Substitutions in a nanobody against YjbR

How can a binder grip a surface where oily side chains lie among charged ones? This site on the YjbR protein from Actinomycetes mixes valines and aromatic rings with arginines on its strands, while its loops add serines, acidic residues and a leucine. Covering nonpolar surface is generally favorable, but any polar group that loses its water in the process needs a new partner.

The target sequence is: MAVIEDVRALGTGLERSYQVYVRGRLRFRVGQIVYVGFSLDETVMGFAFPKEERAALVASEPHKFQLPSASELRFNWVHAELAALDPAEARELVVDAWRMVVPKKLSRAYDLAHPHGPG

The starting nanobody is: EVQLVESGGGVVQPGGSLRLSCAASGFTLSNYDMYWYRQAAGIERELIATISAGGVTKYVDSVKGRFTISRDNSENTMYLQMNSLRAEDTGLYYCARYEGIFSDDAYWGQGTLVTVSS

Structure prediction before any mutation:
Amino acid sequence: MAVIEDVRALGTGLERSYQVYVRGRLRFRVGQIVYVGFSLDETVMGFAFPKEERAALVASEPHKFQLPSASELRFNWVHAELAALDPAEARELVVDAWRMVVPKKLSRAYDLAHPHGPG
Amino acid sequence: EVQLVESGGGVVQPGGSLRLSCAASGFTLSNYDMYWYRQAAGIERELIATISAGGVTKYVDSVKGRFTISRDNSENTMYLQMNSLRAEDTGLYYCARYEGIFSDDAYWGQGTLVTVSS
């Protein structure tokens, strides 16, 4: 079971990434782009994910993943229940979301430094 | 249609108490994070208290220990119990629900006025 503490350090540890609270809700950003966010009680993680692929993700594991609200469907975004994830799985989702918002050079540099995935 | 209606505001002396209500329609209140804001004249709305869908409450320091959120799921209504009221608590009180976890857009009520004066 994952909790926010399993992924919190990535929010400042990934290149160009920083954390902010917006109306009591934690967000990970690169520049002005939010790529990970958490519900108010920090049990739901939202993360950047290709919108063309998310319906298949939700259908394959509906106990883990949910579509965002109707007003958010136009964005590259999906939700996960942290408690339904393994900690390693949650960390991979965060790193994958970060890859979507940084240049490929940084993503490749990360892969070279972490051949066994996020720690 | 999503609607929020605040009530219970009034005039009270310092040290007094009020209980505000936020009646929700068009959605199940307990499925959403819910927010209380207040707005003094000439100032932007200030977040003061929250209750998550799971029932976890949080308060800003200026109201902690004096204000309590609760909800009644059978009435689809959220409450704000305000005790030990001070002059600086005067303002319009709003409840809100955001459209989604990451949306800046919210549904607001029309507000209920709280005046704390001697």

Every structure and binding outcome here comes from computation, with no experiment behind it. Residues are numbered sequentially along each chain, without an antibody numbering scheme. Each design is compared with its parent, the best design so far, and its substitutions carry forward only if it becomes the new parent.

At the start, the binder's Asp33 and Tyr35 in CDR1 and Thr50, Ser52, Val56 and Lys58 in CDR2 gather around target Leu40 and Asp41. In CDR3, Tyr98 meets target Arg23, while Ile101 and Phe102 lie against the strands.

What is your verdict on asparagine in place of Ser52 in CDR2: a help to binding, a hindrance, or neither?

Prediction: A large hindrance. Serine rests against target Asp41 and hydrogen-bonds to it, whereas the variant cannot be placed reliably on the target. Asparagine also forms hydrogen bonds, so its greater size may be the difficulty.

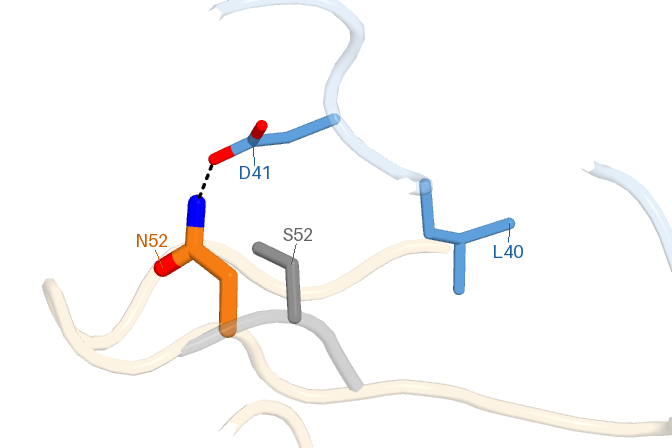
Asparagine (orange) in place of Ser52 (gray), with target Leu40 and Asp41 (blue). Throughout, dashed lines are the polar contacts of just the one model drawn; the discussion ignores those that don't recur across predictions.

Is asparagine in place of Ile101 in CDR3 expected to enhance or reduce affinity?

Prediction: Neither. The backbone hydrogen bond to target Arg25 and the contact with Ser39 survive, while packing against target Val44 and His79 is lost. Binder Phe102 gains a contact with target Ser39, which may partly compensate.

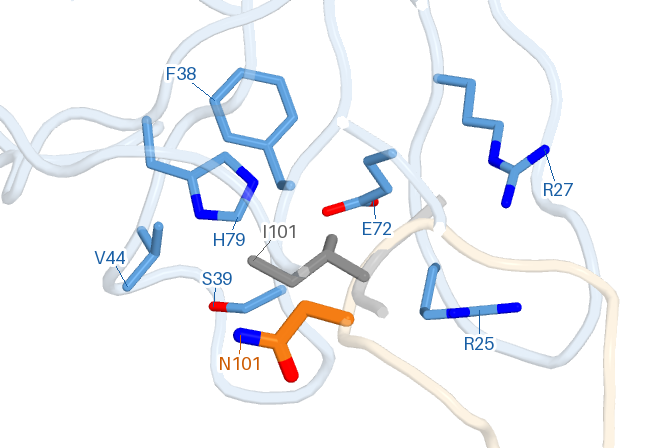
Asparagine in place of Ile101, with target Arg25, Ser39, Val44 and His79.

With tryptophan in place of Asp33 in CDR1, is binding tightened or loosened?

Prediction: Greatly loosened, by the look of it. Aspartate touches target Leu40 and hydrogen-bonds to its backbone. No dependable complex emerges with tryptophan, whose double ring is probably too bulky beside this loop.

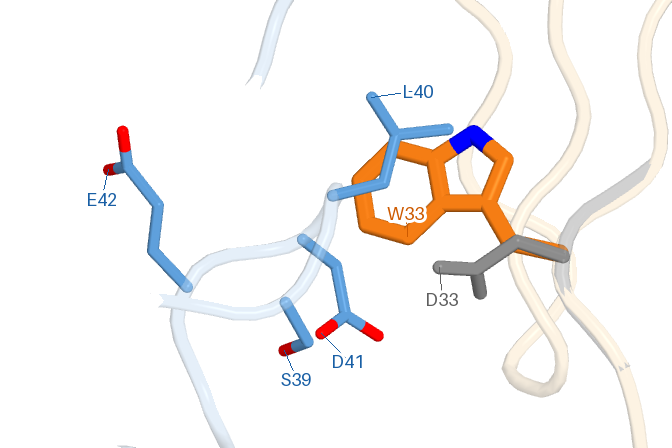
Tryptophan in place of Asp33, overlaid on the parent's pose, with target Ser39 through Glu42.

Can you tell whether isoleucine in place of Ser52, together with serine in place of Glu99 in CDR3, improves or worsens binding?

Prediction: The pair worsens it sharply. In the parent, Ser52 hydrogen-bonds to target Asp41, and the backbone of Glu99 to target Ser69. The variant's placement is uncertain. Isoleucine lacks serine's hydroxyl, but neither substitution can be blamed alone.

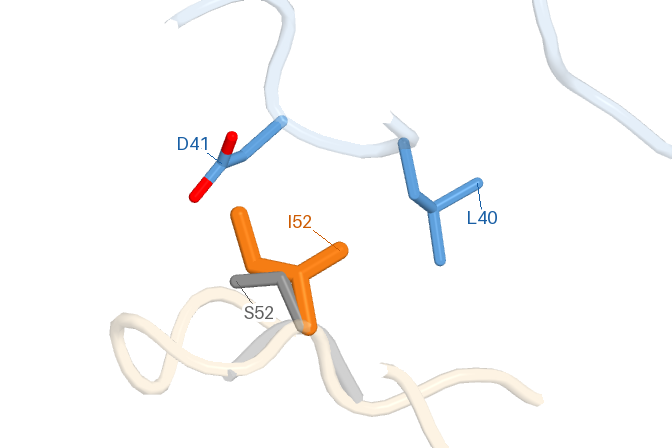
Isoleucine in place of Ser52, overlaid on the parent's pose, with target Leu40 and Asp41.

How does predicted affinity change with phenylalanine in place of Glu99?

Prediction: It holds steady. The backbone hydrogen bond to target Ser69 disappears, and the ring only grazes target Ser71. The binder apparently has little need of a negative charge here.

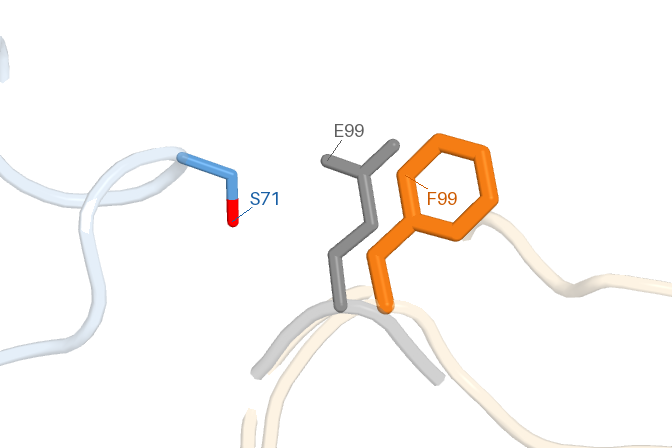
Phenylalanine in place of Glu99, with target Ser71.

Would histidine in place of Gly100 in CDR3 make the nanobody bind any differently from the parent?

Prediction: Yes, more weakly. Glycine makes only glancing contact with target Arg25, Ser69 and Glu72. The histidine ring may fit poorly among them, though the modelled complex is too uncertain to show how.

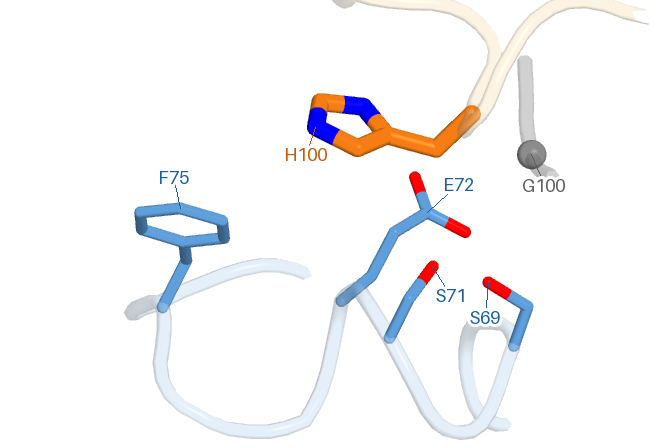
Histidine in place of Gly100, with target Ser69, Ser71, Glu72 and Phe75.

Is phenylalanine in place of Leu29 in CDR1 a help, a hindrance, or neither?

Prediction: Neither, really. Both side chains lack any consistent contact with the target. Binder Ser52 picks up a contact with target Leu40, to no evident benefit.

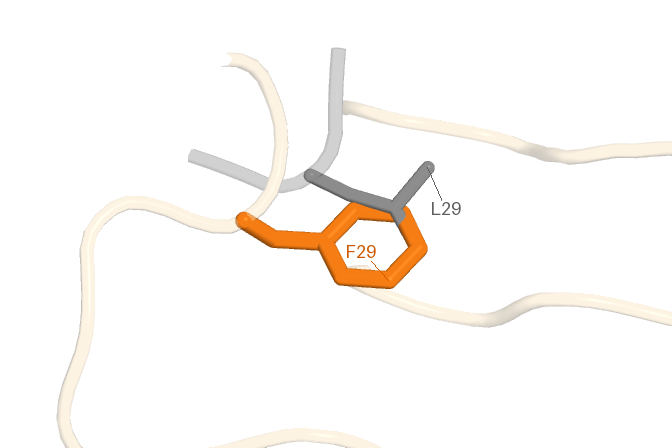
Phenylalanine in place of Leu29, with no target residue near enough to draw.

Should we expect leucine in place of Gly100 to enhance or reduce affinity?

Prediction: To reduce it greatly. Glycine's light contacts give way to a complex with no trustworthy arrangement. The nearby target Arg25, Ser69 and Glu72 are all polar, and leucine may crowd them while offering no hydrogen bonds in return.

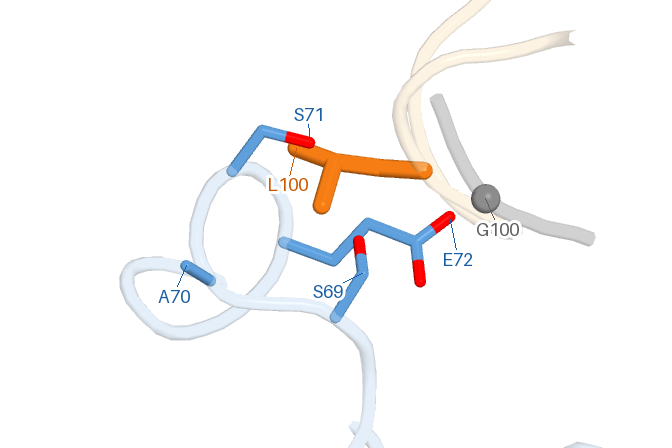
Leucine in place of Gly100, overlaid on the parent's pose, with target Ser69 through Glu72.

Does methionine in place of Phe102 in CDR3 tighten or loosen binding?

Prediction: It appears to tighten it. Phenylalanine lies against target Arg27, Gly37, Gly46 and Trp77. Methionine gives up the Arg27 contact, keeps the others and the backbone hydrogen bond to Glu72, and also reaches target Val34, Tyr35, Val36 and Phe47. Its flexible chain probably follows this nonpolar surface better than a rigid ring does.

Elsewhere, binder Asp104 gains a salt bridge with target Arg29 and a contact with Val22, and binder Ser103 meets target Glu72, although binder Tyr98 loses its hydrogen bond to target Arg23. This design becomes the parent.

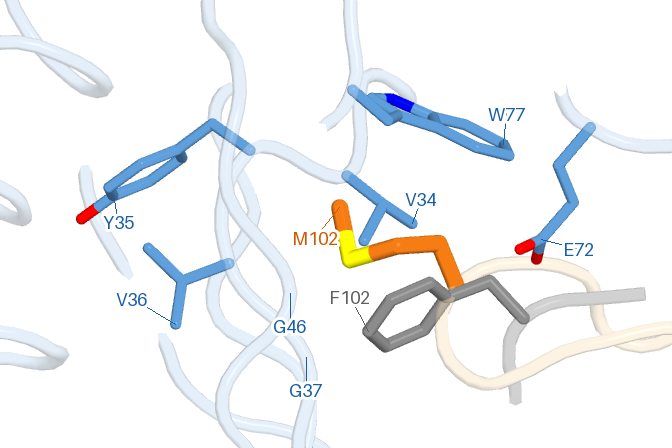
Methionine in place of Phe102, with target Val34 through Gly37, Gly46, Glu72 and Trp77.

With Met102 present, does asparagine in place of Ile101 improve or worsen binding?

Prediction: It worsens it. Isoleucine's packing against target Phe38, Ser39, Val44 and His79 is lost, and the backbone now bonds to target Arg23 and Arg27 instead of Arg27 and Glu72. The binder shifts, its Asp33 and Tyr35 trading interactions with target Leu40 for ones with Arg25 and Arg23. A substitution tolerated in one parent can thus be costly in another.

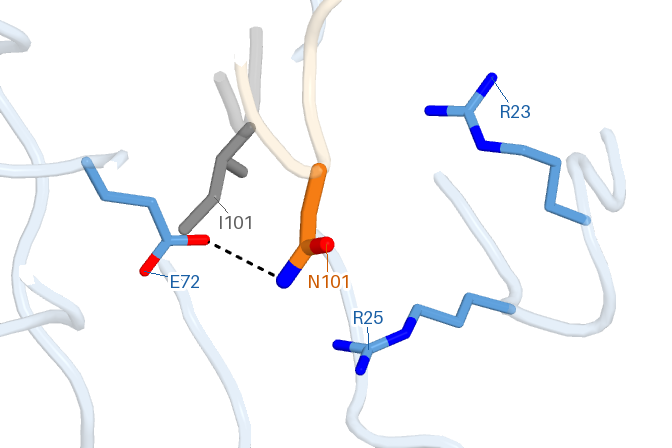
Asparagine in place of Ile101, with the parent overlaid on the new pose beside target Arg23, Arg25 and Glu72.

What happens to predicted affinity with asparagine in place of Lys58 in CDR2 and lysine in place of Glu99?

Prediction: It rises. Lys58 only brushes target Leu40 in the parent, and Asn58 makes no lasting contact. Lys99 keeps the backbone bond to target Ser69 and still touches Ser71, now hydrogen-bonding to it through the backbone. Binder Tyr98 regains its bond to target Arg23, while binder Ser103 and Asp104 lose their packing against target Glu72 and Val22, respectively.

Reversing a negative charge near target Glu72 may help, but the effects of the two substitutions cannot be separated. Both pass into the new parent.

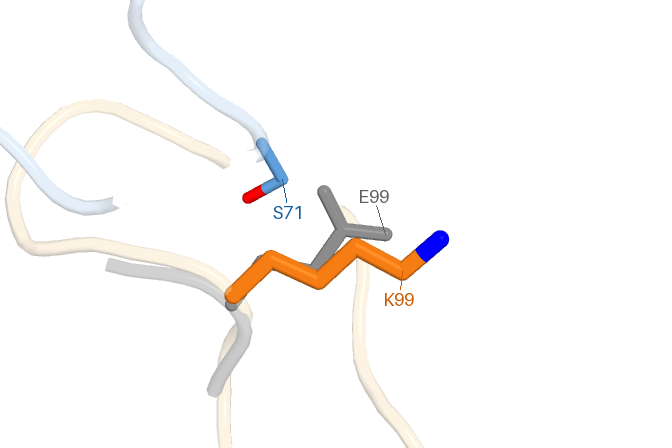
Lysine in place of Glu99, with target Ser71.

Would aspartate in place of Gly100 leave binding any different from the parent's?

Prediction: Yes, much stronger. Aspartate retains glycine's backbone hydrogen bond to target Arg25. It also nestles against target Pro68, Ser69, Glu72 and Trp77, and hydrogen-bonds to His79 and to both the side chain and backbone of Ser69. A short carboxylate seems to suit these polar partners in a way that histidine and leucine do not.

Binder Lys99 and Ser103 gain contacts with target Glu72 and Trp77, respectively. Lost are the Lys99 bond to target Ser71 and the packing of binder Ser52 and Met102 against target Asp41 and Gly37. This design becomes the parent.

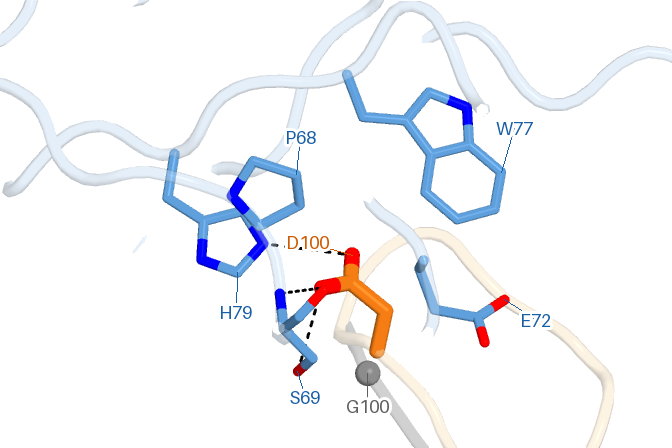
Aspartate in place of Gly100, with target Pro68, Ser69, Glu72, Trp77 and His79.

How would you judge lysine in place of the binder's Tyr35, plus tryptophan in place of Tyr98: help, hindrance, or neither?

Prediction: A severe hindrance. Binder Tyr35 lies against target Arg25 and Leu40, and Tyr98 against target Arg23 and Arg25. The variant finds no convincing position. Lysine may be repelled by the arginines, tryptophan may be too large, or both.

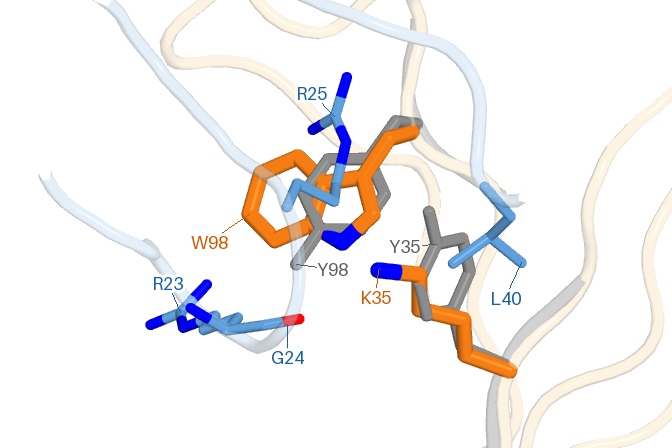
Lysine in place of binder Tyr35 and tryptophan in place of Tyr98, overlaid on the parent's pose, with target Arg23 through Arg25 and Leu40.

Is leucine in place of Thr50 in CDR2, combined with tryptophan in place of Tyr98, expected to enhance or reduce affinity?

Prediction: To reduce it steeply. Threonine touches target Leu40 and tyrosine touches target Arg23 and Arg25, but their replacements cannot be located with confidence. Trp98 is shared with the previous design, which makes it a suspect, though neither design isolates it.

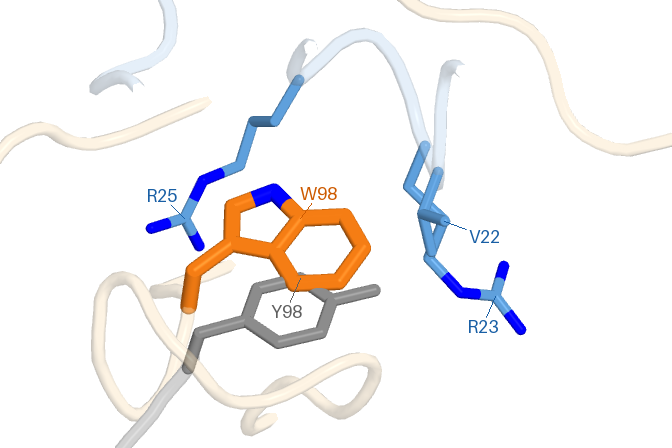
Tryptophan in place of Tyr98, with target Val22, Arg23 and Arg25.

With proline in place of Ser103 in CDR3, is binding tightened or loosened?

Prediction: Much loosened, it seems. Serine touches target Trp77 and makes a backbone hydrogen bond to target Arg25. Proline has no backbone NH and restricts the loop's shape, either of which could explain why no reliable complex is found.

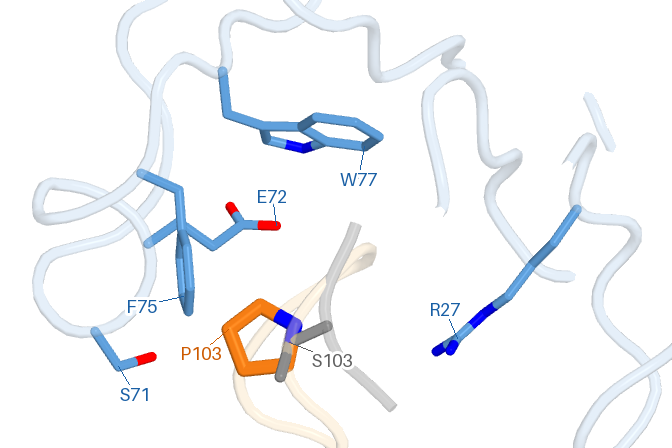
Proline in place of Ser103, with target Arg27, Ser71, Glu72, Phe75 and Trp77.

Can you tell whether restoring phenylalanine in place of Met102 improves or worsens binding?

Prediction: It worsens it greatly. The ring reaches the same nonpolar residues as methionine, plus target Gly37, but the parent's backbone bond to target Arg27 is lost. Binder Asp100 loses packing against target Ser69, and binder Ile101 exchanges target Gly37 and Phe38 for Gly46. The ring may displace its neighbors, though the contacts only partly explain so large a drop.

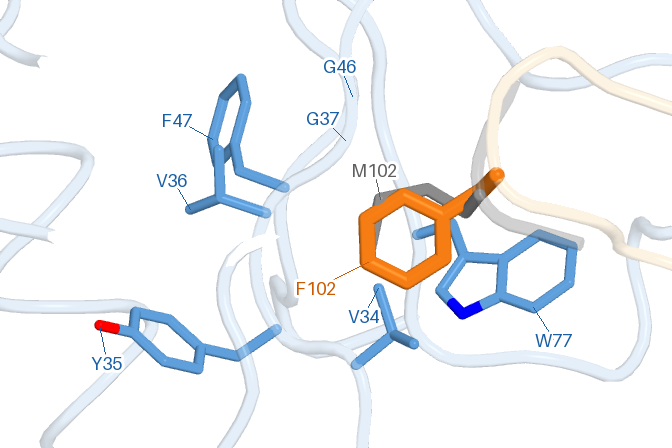
Phenylalanine in place of Met102, with target Val34 through Gly37, Gly46, Phe47 and Trp77.

How does predicted affinity respond to threonine in place of Ile101?

Prediction: It falls sharply. Isoleucine covers target Gly37, Phe38, Ser39, Val44 and His79 while its backbone bonds to Arg25 and Arg27. The variant has no well-defined placement. Threonine is similarly branched but smaller and more polar, and probably covers this patch poorly.

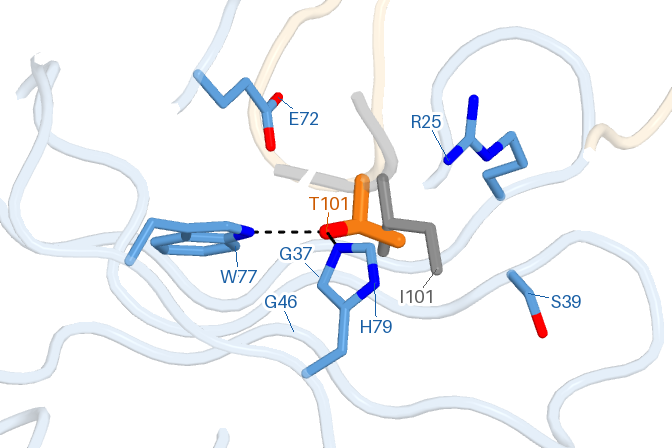
Threonine in place of Ile101, with target Arg25, Gly37, Ser39 and His79.

Would arginine in place of Ser52 make the nanobody bind any differently?

Prediction: Yes, far more weakly. Serine now only skims target Leu40 and Asp41. Arginine could in principle pair with that aspartate, yet no credible complex results, suggesting too little room for a long side chain.

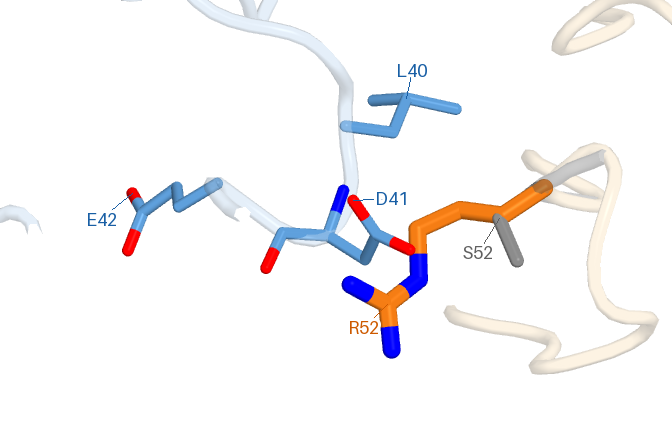
Arginine in place of Ser52, overlaid on the parent's pose, with target Leu40, Asp41 and Glu42.

What is your verdict on glutamine in place of Ile101: help, hindrance, or neither?

Prediction: A large hindrance. Isoleucine sits against the patch around target Phe38 and Val44, whereas the glutamine variant's position is unresolved. Burying a polar amide there is probably unfavorable in this parent.

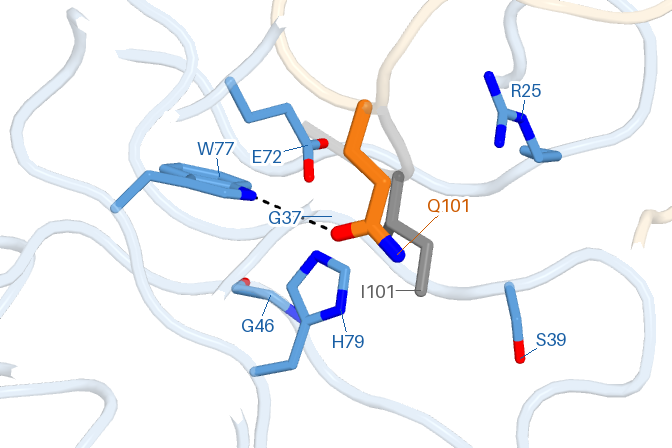
Glutamine in place of Ile101, with target Arg25, Gly37, Ser39 and His79.

The best design overall carries Asn58, Lys99, Asp100 and Met102. It is predicted to bind far better than the starting nanobody, and its interface is modelled with confidence.

Its sequence is: EVQLVESGGGVVQPGGSLRLSCAASGFTLSNYDMYWYRQAAGIERELIATISAGGVTNYVDSVKGRFTISRDNSENTMYLQMNSLRAEDTGLYYCARYKDIMSDDAYWGQGTLVTVSS

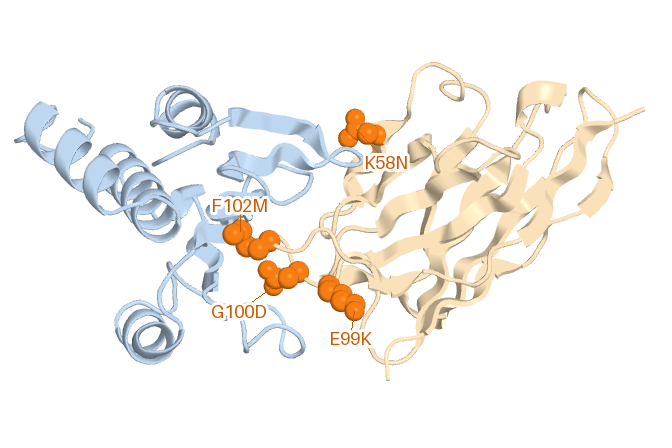
The final complex, with the target pale blue, the binder pale orange and the side chains that differ from the start as orange spheres.

What, then, does this target want? The predictions favor a CDR3 that hydrogen-bonds through its backbone to target Arg25, Arg27 and Ser69 while matching each side chain to its surroundings. That means aspartate at binder position 100 for target Ser69 and His79, nonpolar isoleucine at 101 for target Phe38 and Val44, and flexible methionine at 102 for the surface around target Val34, Phe47 and Trp77. Binder Ser103 also touches that tryptophan, and Asp104 forms salt bridges with target Arg27 and Arg29. Position 99 is more permissive, and lysine there is favored in combination with Asn58.

Around this core, the predictions favor keeping binder Asp33, Tyr35 and Thr50 against target Leu40, binder Tyr37 and Tyr98 against target Arg23, and a small serine at 52, although the evidence for positions 35, 50 and 98 comes from paired substitutions and 37 is untested. They disfavor added bulk at 33 or 52, histidine or leucine at 100, polar side chains at 101 once Met102 is present, phenylalanine at 102, and proline at 103.